# Tuning an antibody Fv against a Leuconostoc MmcQ/YjbR protein

The binder covers a largely helical surface on an MmcQ/YjbR family DNA-binding protein from Leuconostoc, where hydrophobic side chains lie among glutamates and beside polar loops. Computation, not experiment, underlies every structure and every effect on binding described here.

Target: MKRFESFGNQLPHAKVYYRIDWETVYFDLDGKMFGLMSPKADNNTLLTLKGDPEANIIMRELYNDVIPGYHTNKKHWNSIRLNTTELSDTEVEKMIKKSYDLVWLNLPQSVKDRLRNGA

Starting Fv: VH: QVQLVQSGPEVKKPGASVKVSCKASGYKKYPRIISWVRQAPGQGLEWLGWIAKLVDVRNYAQKFQGRVTMTTDTSTSTASMELRSLRSDDTAVYYCARLRKYRGEGRGGRNNKILGPWGQGTLVTVSS VL: DIQMTQSPVSLSASVGDRVTITCRASQSIGNNLNWYQQKPGRAPKLLIYYPSSSHTGGPSRFSGRGSETEFSLTISSLQPEDFATYYCQQSYNQLLTFGQGTKLEIK

Predicted structure:
């Protein structure tokens, strides 16, 4: 769990923090969600990430530990059971990066410009 | 109805390479995941690997690691398997098959990954 | 690696007989097991998935049982078209492993 929080915090302009009102660990890019993670490390720990709808279907077909997004739009979000033996931590980090990139792509151009210029 | 149509038989010498192709035909979507399985004469089924090009994931059986390459050309709806450094014990019928997750009655349990439909098979003969 | 061991390797039986084929996994695979039927010169065909679920409304005389490491396929009354080779296949991990097969022959 700490590894993925740290990875998310290293992404440009991203912040990963516990959100009291949702009782989840929230992956934040300029106020937009790119991930949700269960606050406790147990057998039920989920990491929910955005992906392309067709890729999301393929990932659920390939991996037993990838399921439709919990409490999210099920076309655009998948959840990963973090007790998985099917996916390495590096593979999960690639999925975090992909989720971040999709959210970045959908930011308004003015927001992208502000973030780049403000560093 | 999706059909998988494979390239024709091949005769190769030891040390050569072979490339078997598998084309999806029909009005359905391009196959998301293609698996390859072979069967030596009089022997059982042996899984070689699968490819999911759209998510850039490939997984090969350890026995074939370093000798096999699986690719997909989405523009022609064709998957290919190349086996290098052929030996006489690579003589077999090579099948492509769609890998998919069978969604049962909507129960909360995990669904099995299944193989099907299958291509017709491609005989590859390796002899000196 | 998960190894799948089928028993028997071959079996002779008559039309109308009841036969049982077993499949053992080298480790627990939960319910991630499928059965395939293959006739000579043909590609394999899915018969039963998730040990006990019939694919596409296949014949009711085929039934599957088991979980974890021990699985079986039973044919309650053999028909002439059932003489074939049967394979179990695990789908627990990313490596799809087949059993060595059971050839069912006419007595």
């Amino acid at each position: 769990m700490k590894r993925f929080e740290s990875f998310g915090n290293q992404l440009p302009h991203a912040k990963v923090y516990y959100r009291i009102d949702w009782e989840t660990v929230y992956f934040d890019l300029d106020g937009k969600m790119f991930g949700l993670m269960s606050p406790k490390a147990d057998n039920n720990t989920l990491l929910t990430l955005k992906g392309d709808p067709e890729a999301n279907i393929i990932m659920r077909e390939l991996y037993n530990d990838v399921i439709p997004g919990y409490h999210t739009n099920k076309k655009h979000w998948n959840s990963i059971r973090l007790n998985t033996t099917e996916l390495s931590d590096t593979e999960v980090e690639k999925m975090i990066k992909k989720s971040y990139d999709l959210v970045w792509l959908n930011l308004p151009q003015s927001v992208k410009d502000r973030l780049r210029n403000g560093a | 109805q999706v059909q998988l149509v494979q390239s024709g038989p091949e005769v190769k010498k030891p040390g050569a390479s072979v490339k078997v192709s598998c084309k999806a035909s029909g009005y359905k979507k391009y196959p998301r995941i293609i698996s390859w399985v072979r069967q030596a004469p009089g022997q059982g089924l042996e899984w070689l690997g699968w490819i999911a090009k759209l998510v850039d994931v490939r997984n090969y059986a350890q026995k074939f690691q370093g000798r096999v390459t699986m690719t997909t050309d989405t523009s022609t709806s064709t998957a290919s398997m190349e086996l290098r450094s052929l030996r006489s014990d690579d003589t077999a019928v090579y099948y492509c098959a769609r890998l998919r997750k069978y969604r049962g009655e909507g129960r909360g349990g995990r669904n099995n990954k299944i193989l099907g439909p299958w291509g017709q098979g491609t005989l590859v003969t390796v002899s000196s | 690696d998960i190894q799948m061991t089928q028993s028997p390797v071959s079996l002779s039986a008559s039309v109308g007989d009841r036969v049982t084929i077993t499949c053992r996994a080298s480790q627990s695979i939960g319910n991630n097991l499928n059965w395939y039927q293959q006739k000579p010169g043909r590609a394999p065909k899915l018969l039963i998935y998730y040990p006990s679920s019939s694919h596409t409304g296949g014949p009711s005389r085929f039934s599957g049982r088991g979980s974890e490491t021990e699985f079986s396929l039973t044919i309650s009354s053999l028909q002439p078209e059932d003489f074939a080779t049967y394979y179990c296949q695990q789908s627990y991990n990313q490596l799809l492993t087949f059993g060595q097969g059971t050839k069912l022959e006419i007595k």

Numbering is sequential along each chain, not by an antibody scheme, and binder residues are marked heavy or light. Each mutant is built on and compared with the reference, the best design so far.

## 1. Heavy R32→K + heavy A52→G + light Y92→Q

Heavy R32, in CDR-H1, forms a salt bridge with target E54 and lies against I57 and I58. Heavy A52 grazes target I58 and L62, and light Y92 grazes target N64 and E86. The mutant's predicted affinity is far lower than the reference's. No reliable pose emerges, so contacts cannot explain the loss.

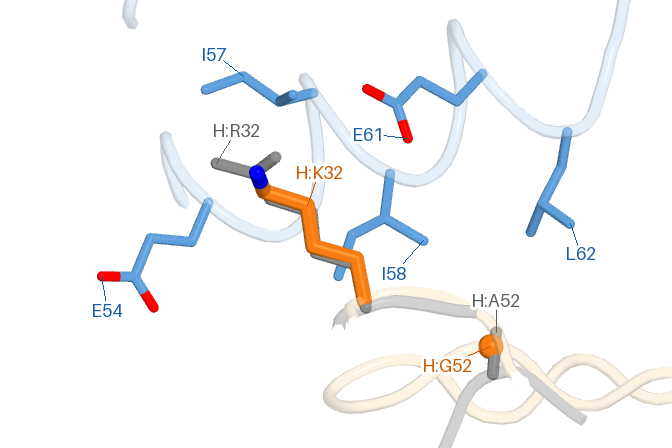
Heavy R32→K + A52→G beside target E54, I57, I58, E61 and L62, with old side chains gray, new ones orange and target residues blue. In every panel, a dashed line is a polar contact in that particular model; the discussion ignores those that don't recur across predictions.

## 2. Heavy G116→D + light N32→R

Neither heavy G116 (CDR-H3) nor light N32 (CDR-L1) touches the target consistently. Engineered into the reference, the pair tightens predicted binding and is carried forward. Light R32 reaches target N64, despite the like charge of target R81 nearby, while heavy D116 makes no lasting contact. The light S91 backbone also hydrogen-bonds to target N64, and heavy I33 meets target E61. A better grip on the loop may explain the gain, though neither substitution is tested alone.

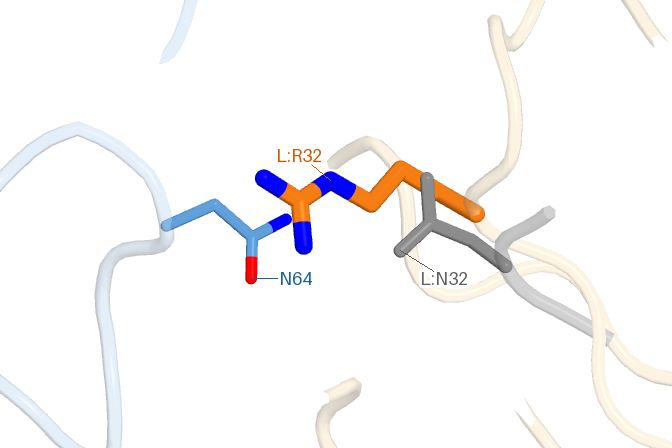
Light N32→R beside target N64.

## 3. Heavy R32→N + heavy V55→I

Heavy R32 now pairs with both target E54 and E61, and heavy V55, in CDR-H2, rests on target A55, I58 and M59. Predicted binding after the change: reduced. Isoleucine keeps valine's partners, but asparagine retains only target I58, making the lost salt bridges the likelier cause.

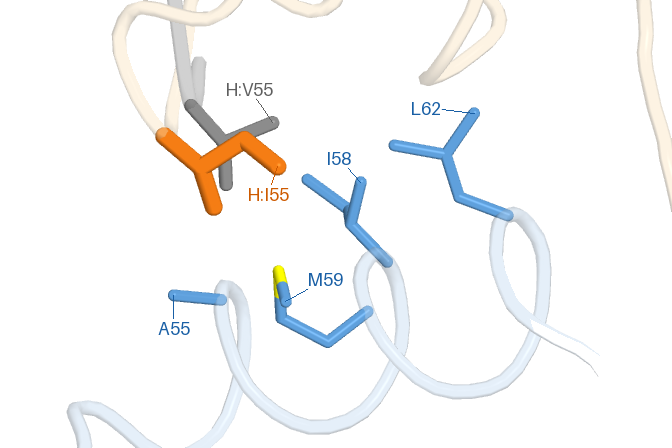
Heavy V55→I beside target A55, I58, M59 and L62.

## 4. Heavy K101→W

Heavy K101, in CDR-H3, hydrogen-bonds to the backbone of target R60 and Y63 and leans on E61. As I read the prediction, this is a loss for binding. Tryptophan contacts target R60 and hydrogen-bonds to E61, but both backbone bonds vanish, along with light-chain contacts to target N64 and heavy K113's salt bridge to target E86. Lysine's flexible, charged tip probably suits backbone carbonyls better than a bulky ring does.

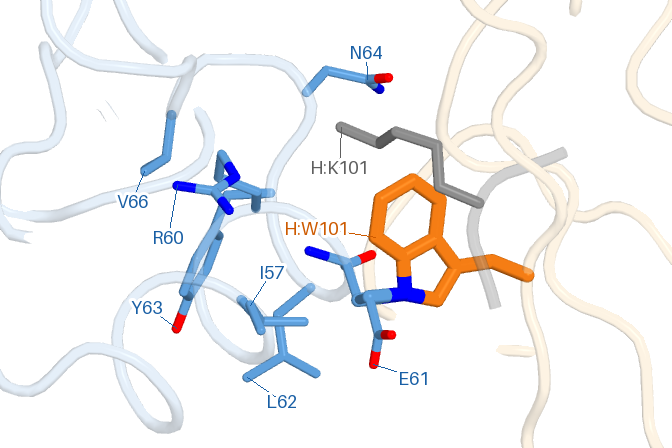
Heavy K101→W among target R60, E61, Y63 and N64.

## 5. Light Q94→R

Light Q94, in CDR-L3, hydrogen-bonds to the target L62 backbone and touches Y63. With arginine in place, the binder roughly matches the reference in predicted binding, and the reference stays. Arginine instead bonds to the target E86 backbone and forms a salt bridge with E91, apparently an even trade.

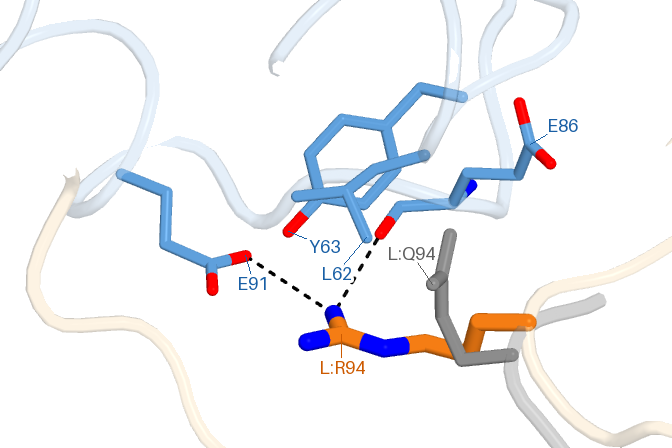
Light Q94→R beside target L62, Y63, E86 and E91.

## 6. Heavy I33→F

Heavy I33, in CDR-H1, nestles against target I58, E61 and L62. According to the prediction, phenylalanine makes the binder far worse at holding the target. There is no trustworthy pose to inspect, but the ring may be too large for this spot on the helix. Hydrophobicity alone seems insufficient.

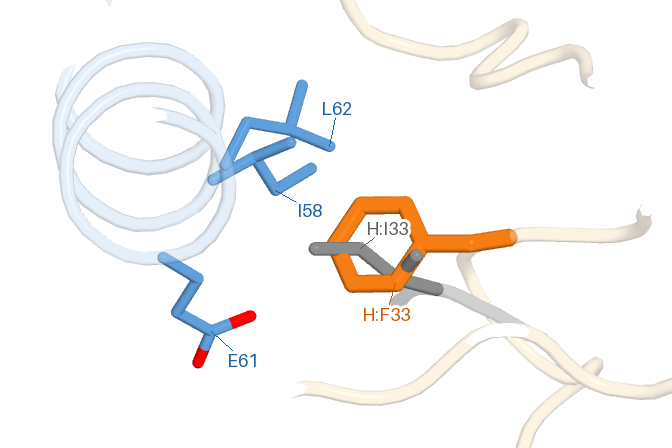
Heavy I33→F beside target I58, E61 and L62.

## 7. Heavy V55→W + heavy K101→H

Heavy V55 covers target A55, I58 and M59, while heavy K101 holds the target backbone. Modelled affinity is far lower than the reference's. The pose is uncertain, so crowding by tryptophan and histidine's shorter reach are only guesses at the cause.

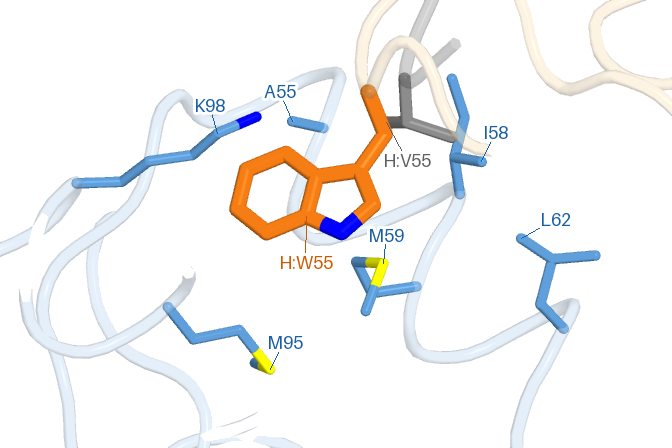
Heavy V55→W beside target A55, I58, M59 and L62.

## 8. Heavy I33→K + heavy A52→N + heavy L54→V

Heavy I33 contacts target I58, E61 and L62. In CDR-H2, heavy A52 meets target L62, and heavy L54 meets target E54 and I58. Built into the reference, these substitutions greatly loosen predicted binding. No dependable pose results, though placing polar groups against a hydrophobic patch is plausibly costly.

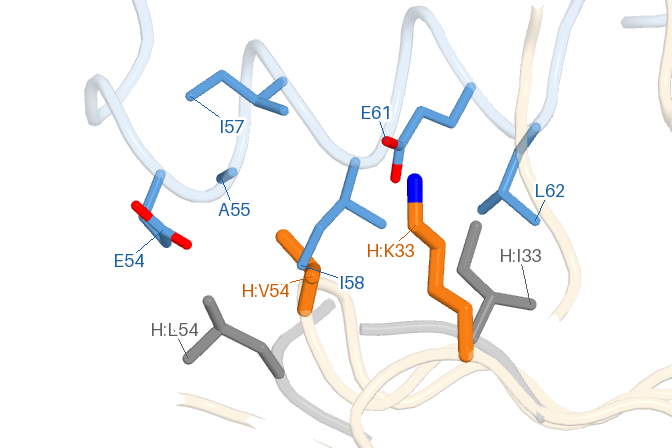
Heavy I33→K + L54→V, laid onto the earlier design's pose, beside target E54, I58, E61 and L62.

## 9. Heavy A52→V + heavy L54→F + light Y92→W

Heavy A52 and L54 sit against the target helix, and light Y92 skims target N64, T85 and E86. Computed binding after the change: greatly reduced. All three side chains grow, which suggests crowding, but the complex is too uncertain to confirm it.

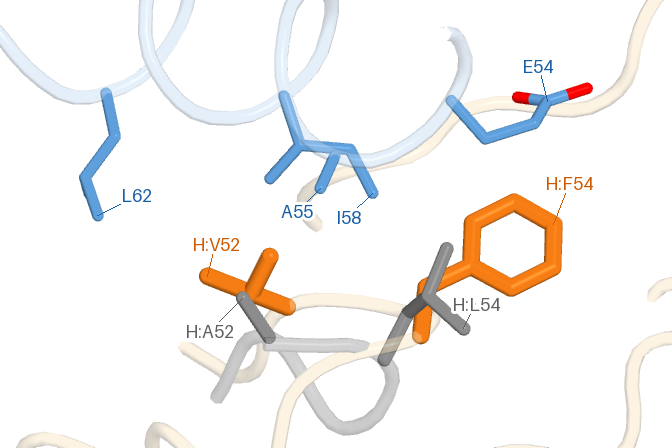
Heavy A52→V + L54→F beside target E54, A55, I58 and L62.

## 10. Heavy K29→F + heavy R98→S

Heavy K29 (CDR-H1) has no stable partner in the reference, and heavy R98 (CDR-H3) only brushes target E61. I read this one as a predicted loss. Neither new residue engages the target, yet heavy R32 loses both salt bridges and its contact with target I57. One or both old residues may help position it.

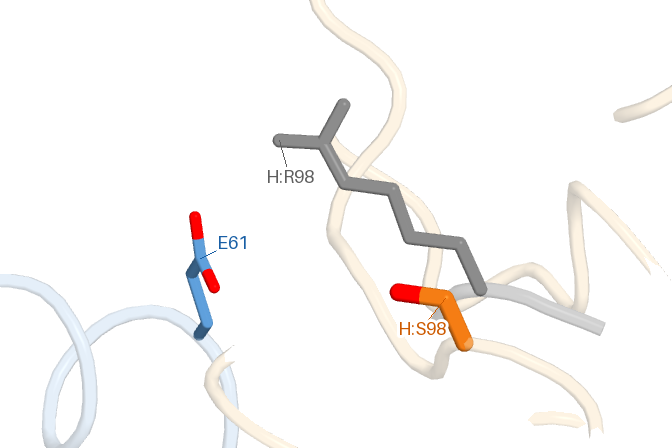
Heavy R98→S beside target E61.

## 11. Heavy R32→F + heavy K101→Q

Heavy R32 pairs with target E54 and E61, and heavy K101 bonds to the target R60 and Y63 backbone. With both replaced, the binder is predicted to underperform the reference. Phenylalanine merely grazes target I58, and glutamine shifts its hydrogen bonds to target E61. Removing two positive charges probably suits this acidic surface poorly.

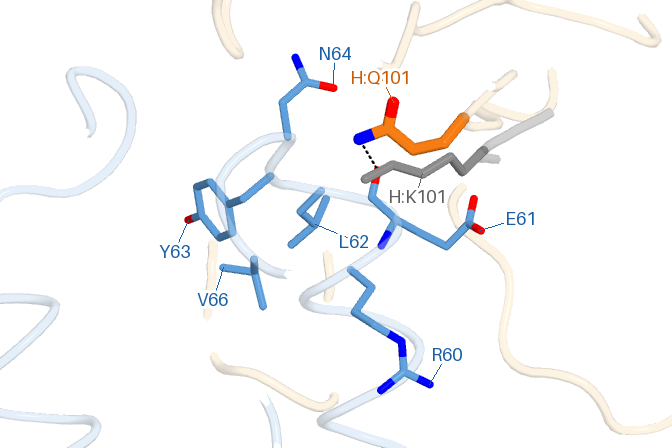
Heavy K101→Q among target R60, E61, Y63 and N64.

## 12. Heavy L99→V

Heavy L99, in CDR-H3, makes glancing contact with target E61. According to the prediction, valine leaves the binder about as good at holding the target, and it is not kept. That contact fades while light Q94 gains a hydrogen bond to target E86, suggesting leucine contributes little.

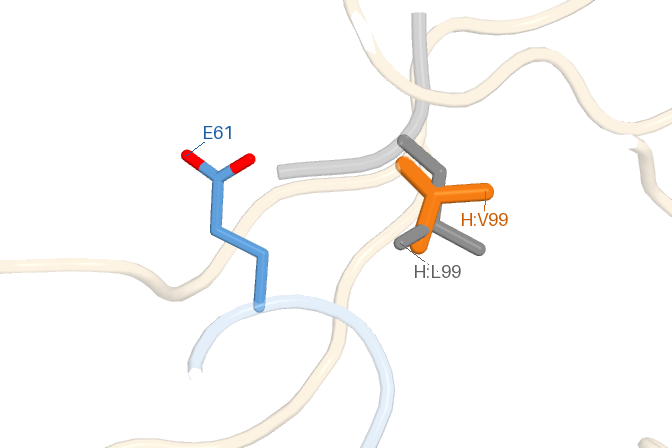
Heavy L99→V beside target E61.

## 13. Heavy P31→L + heavy V57→L + light Q94→R

Heavy P31 (CDR-H1) has no regular contact, heavy V57 (CDR-H2) just reaches target Y63, and light Q94 engages target L62 and Y63. Predicted affinity is higher, and this mutant becomes the reference. Heavy L57 lies against target M59 and Y63, while light R94 touches target Y63 and pairs with E91. Heavy L31 finds no partner, and heavy R32 loses its bridge to target E61. Since light Q94→R alone is neutral, the longer reach of heavy L57 is a plausible but unisolated contributor.

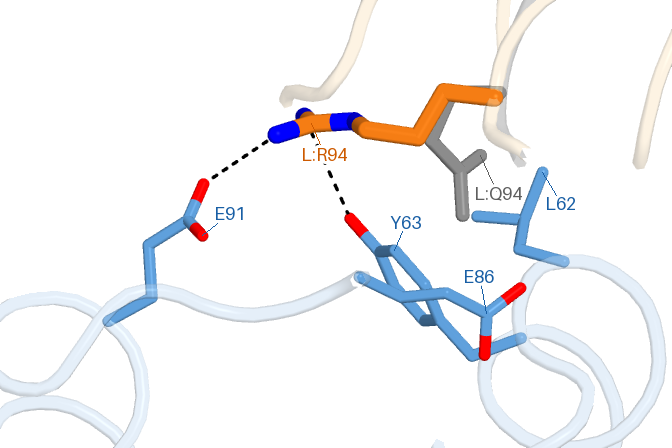
Light Q94→R beside target L62, Y63, E86 and E91.

## 14. Heavy R32→H + heavy K101→H + light S91→N

Heavy R32 pairs with target E54, heavy K101 bonds to target R60 and Y63, and light S91 (CDR-L3) bonds to target N64. Introduced together, the substitutions sharply loosen modelled binding. Light N91 keeps its backbone bond, but the histidines give up target E54, I57 and Y63, probably because they are shorter and mostly uncharged.

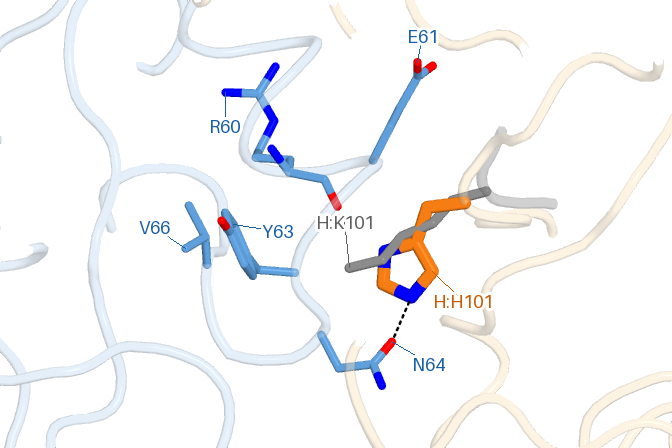
Heavy K101→H among target R60, E61, Y63 and N64.

## 15. Heavy L99→Q

Heavy L99 still only brushes target E61. Predicted binding after the substitution: improved, making this the new reference. Glutamine lightly touches target E61 and L62, and heavy A52 settles against target L62. A polar amide may suit the neighboring glutamate better than leucine or valine, although such modest contact changes do not fully explain the gain.

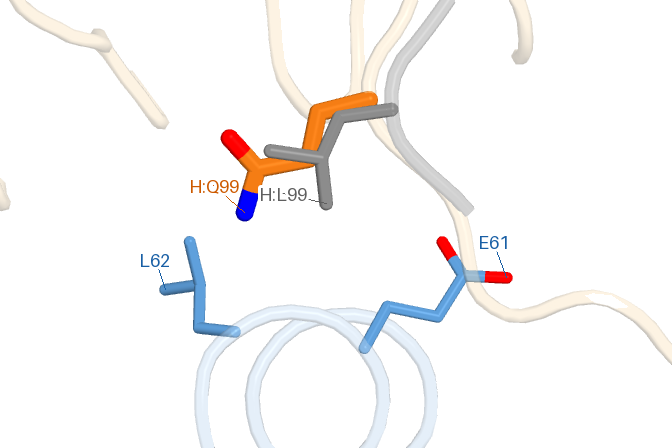
Heavy L99→Q beside target E61 and L62.

## 16. Heavy Y30→K + heavy R100→Y

Heavy Y30 (CDR-H1) lacks a consistent partner, and heavy R100 (CDR-H3) skims target E61. To my eye, the predicted effect is a non-event, and the reference stands. Heavy K30 pairs with target E54, heavy Y100 still skims target E61, and heavy R32 regains its bridge there. The cost of shedding water may offset these added salt bridges.

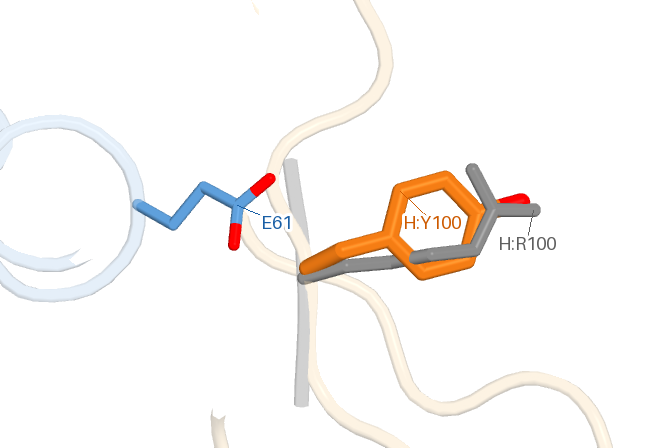
Heavy R100→Y beside target E61.

## 17. Heavy Y30→K + light I29→V

Neither heavy Y30 nor light I29 (CDR-L1) holds on to the target. With both substitutions in place, the binder about matches the reference in predicted binding, and neither is kept. Neither new residue makes a lasting contact, so the lysine's earlier salt bridge seems to depend on context.

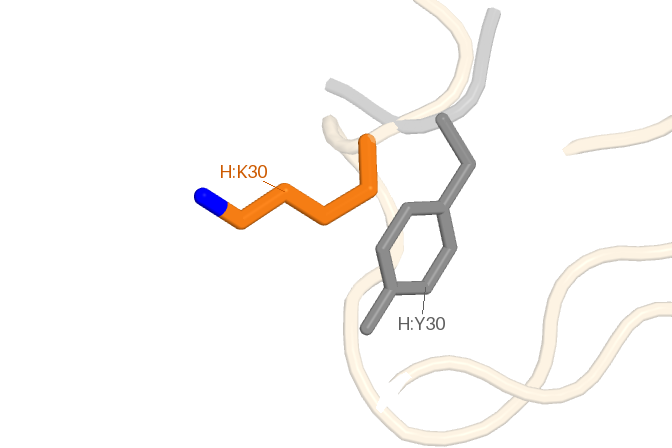
Heavy Y30→K, with no target residue close enough to draw.

## What this target wants

Mutant 15 is the best design, carrying heavy P31→L + V57→L + L99→Q + G116→D and light N32→R + Q94→R. Its predicted binding is far better than the starting Fv's, with moderate confidence in the modelled interface.

Final Fv: VH: QVQLVQSGPEVKKPGASVKVSCKASGYKKYLRIISWVRQAPGQGLEWLGWIAKLVDLRNYAQKFQGRVTMTTDTSTSTASMELRSLRSDDTAVYYCARQRKYRGEGRGGRNNKILDPWGQGTLVTVSS VL: DIQMTQSPVSLSASVGDRVTITCRASQSIGNRLNWYQQKPGRAPKLLIYYPSSSHTGGPSRFSGRGSETEFSLTISSLQPEDFATYYCQQSYNRLLTFGQGTKLEIK

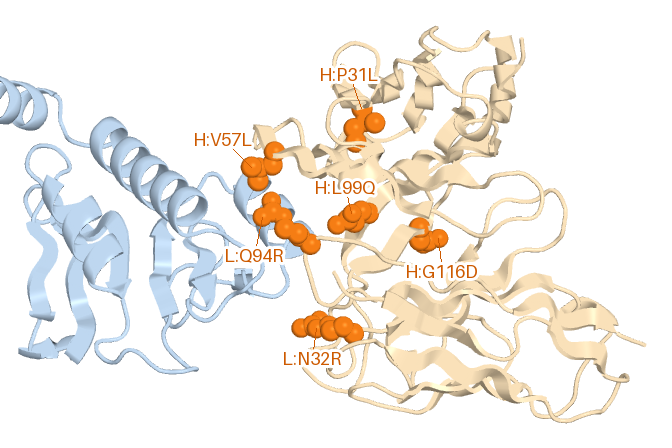
The final complex, with the target pale blue, the binder pale orange and side chains that differ from the start as orange spheres.

The predictions favor a closely fitted hydrophobic center, with heavy I33, W50, A52, L54, V55 and L57 covering target A55, I58, M59 and L62. Around it they favor long, positive side chains: heavy R32 for target E54, heavy K101 for the target R60 and Y63 backbone, and heavy K113 for target E86. Light R94 pairs with target E91, though glutamine does about as well in the isolated comparison. Light R32 and the backbones of light S91 and Y92 hold target N64, and glutamine is preferred at heavy 99. Heavy W50 and K113 are never varied, so their roles rest on contacts alone.

The predictions disfavor phenylalanine at heavy 33, combinations that add bulk or polarity to the center, and every mutant that replaces heavy R32 or K101. Extra salt bridges at the rim bring no dependable predicted gain.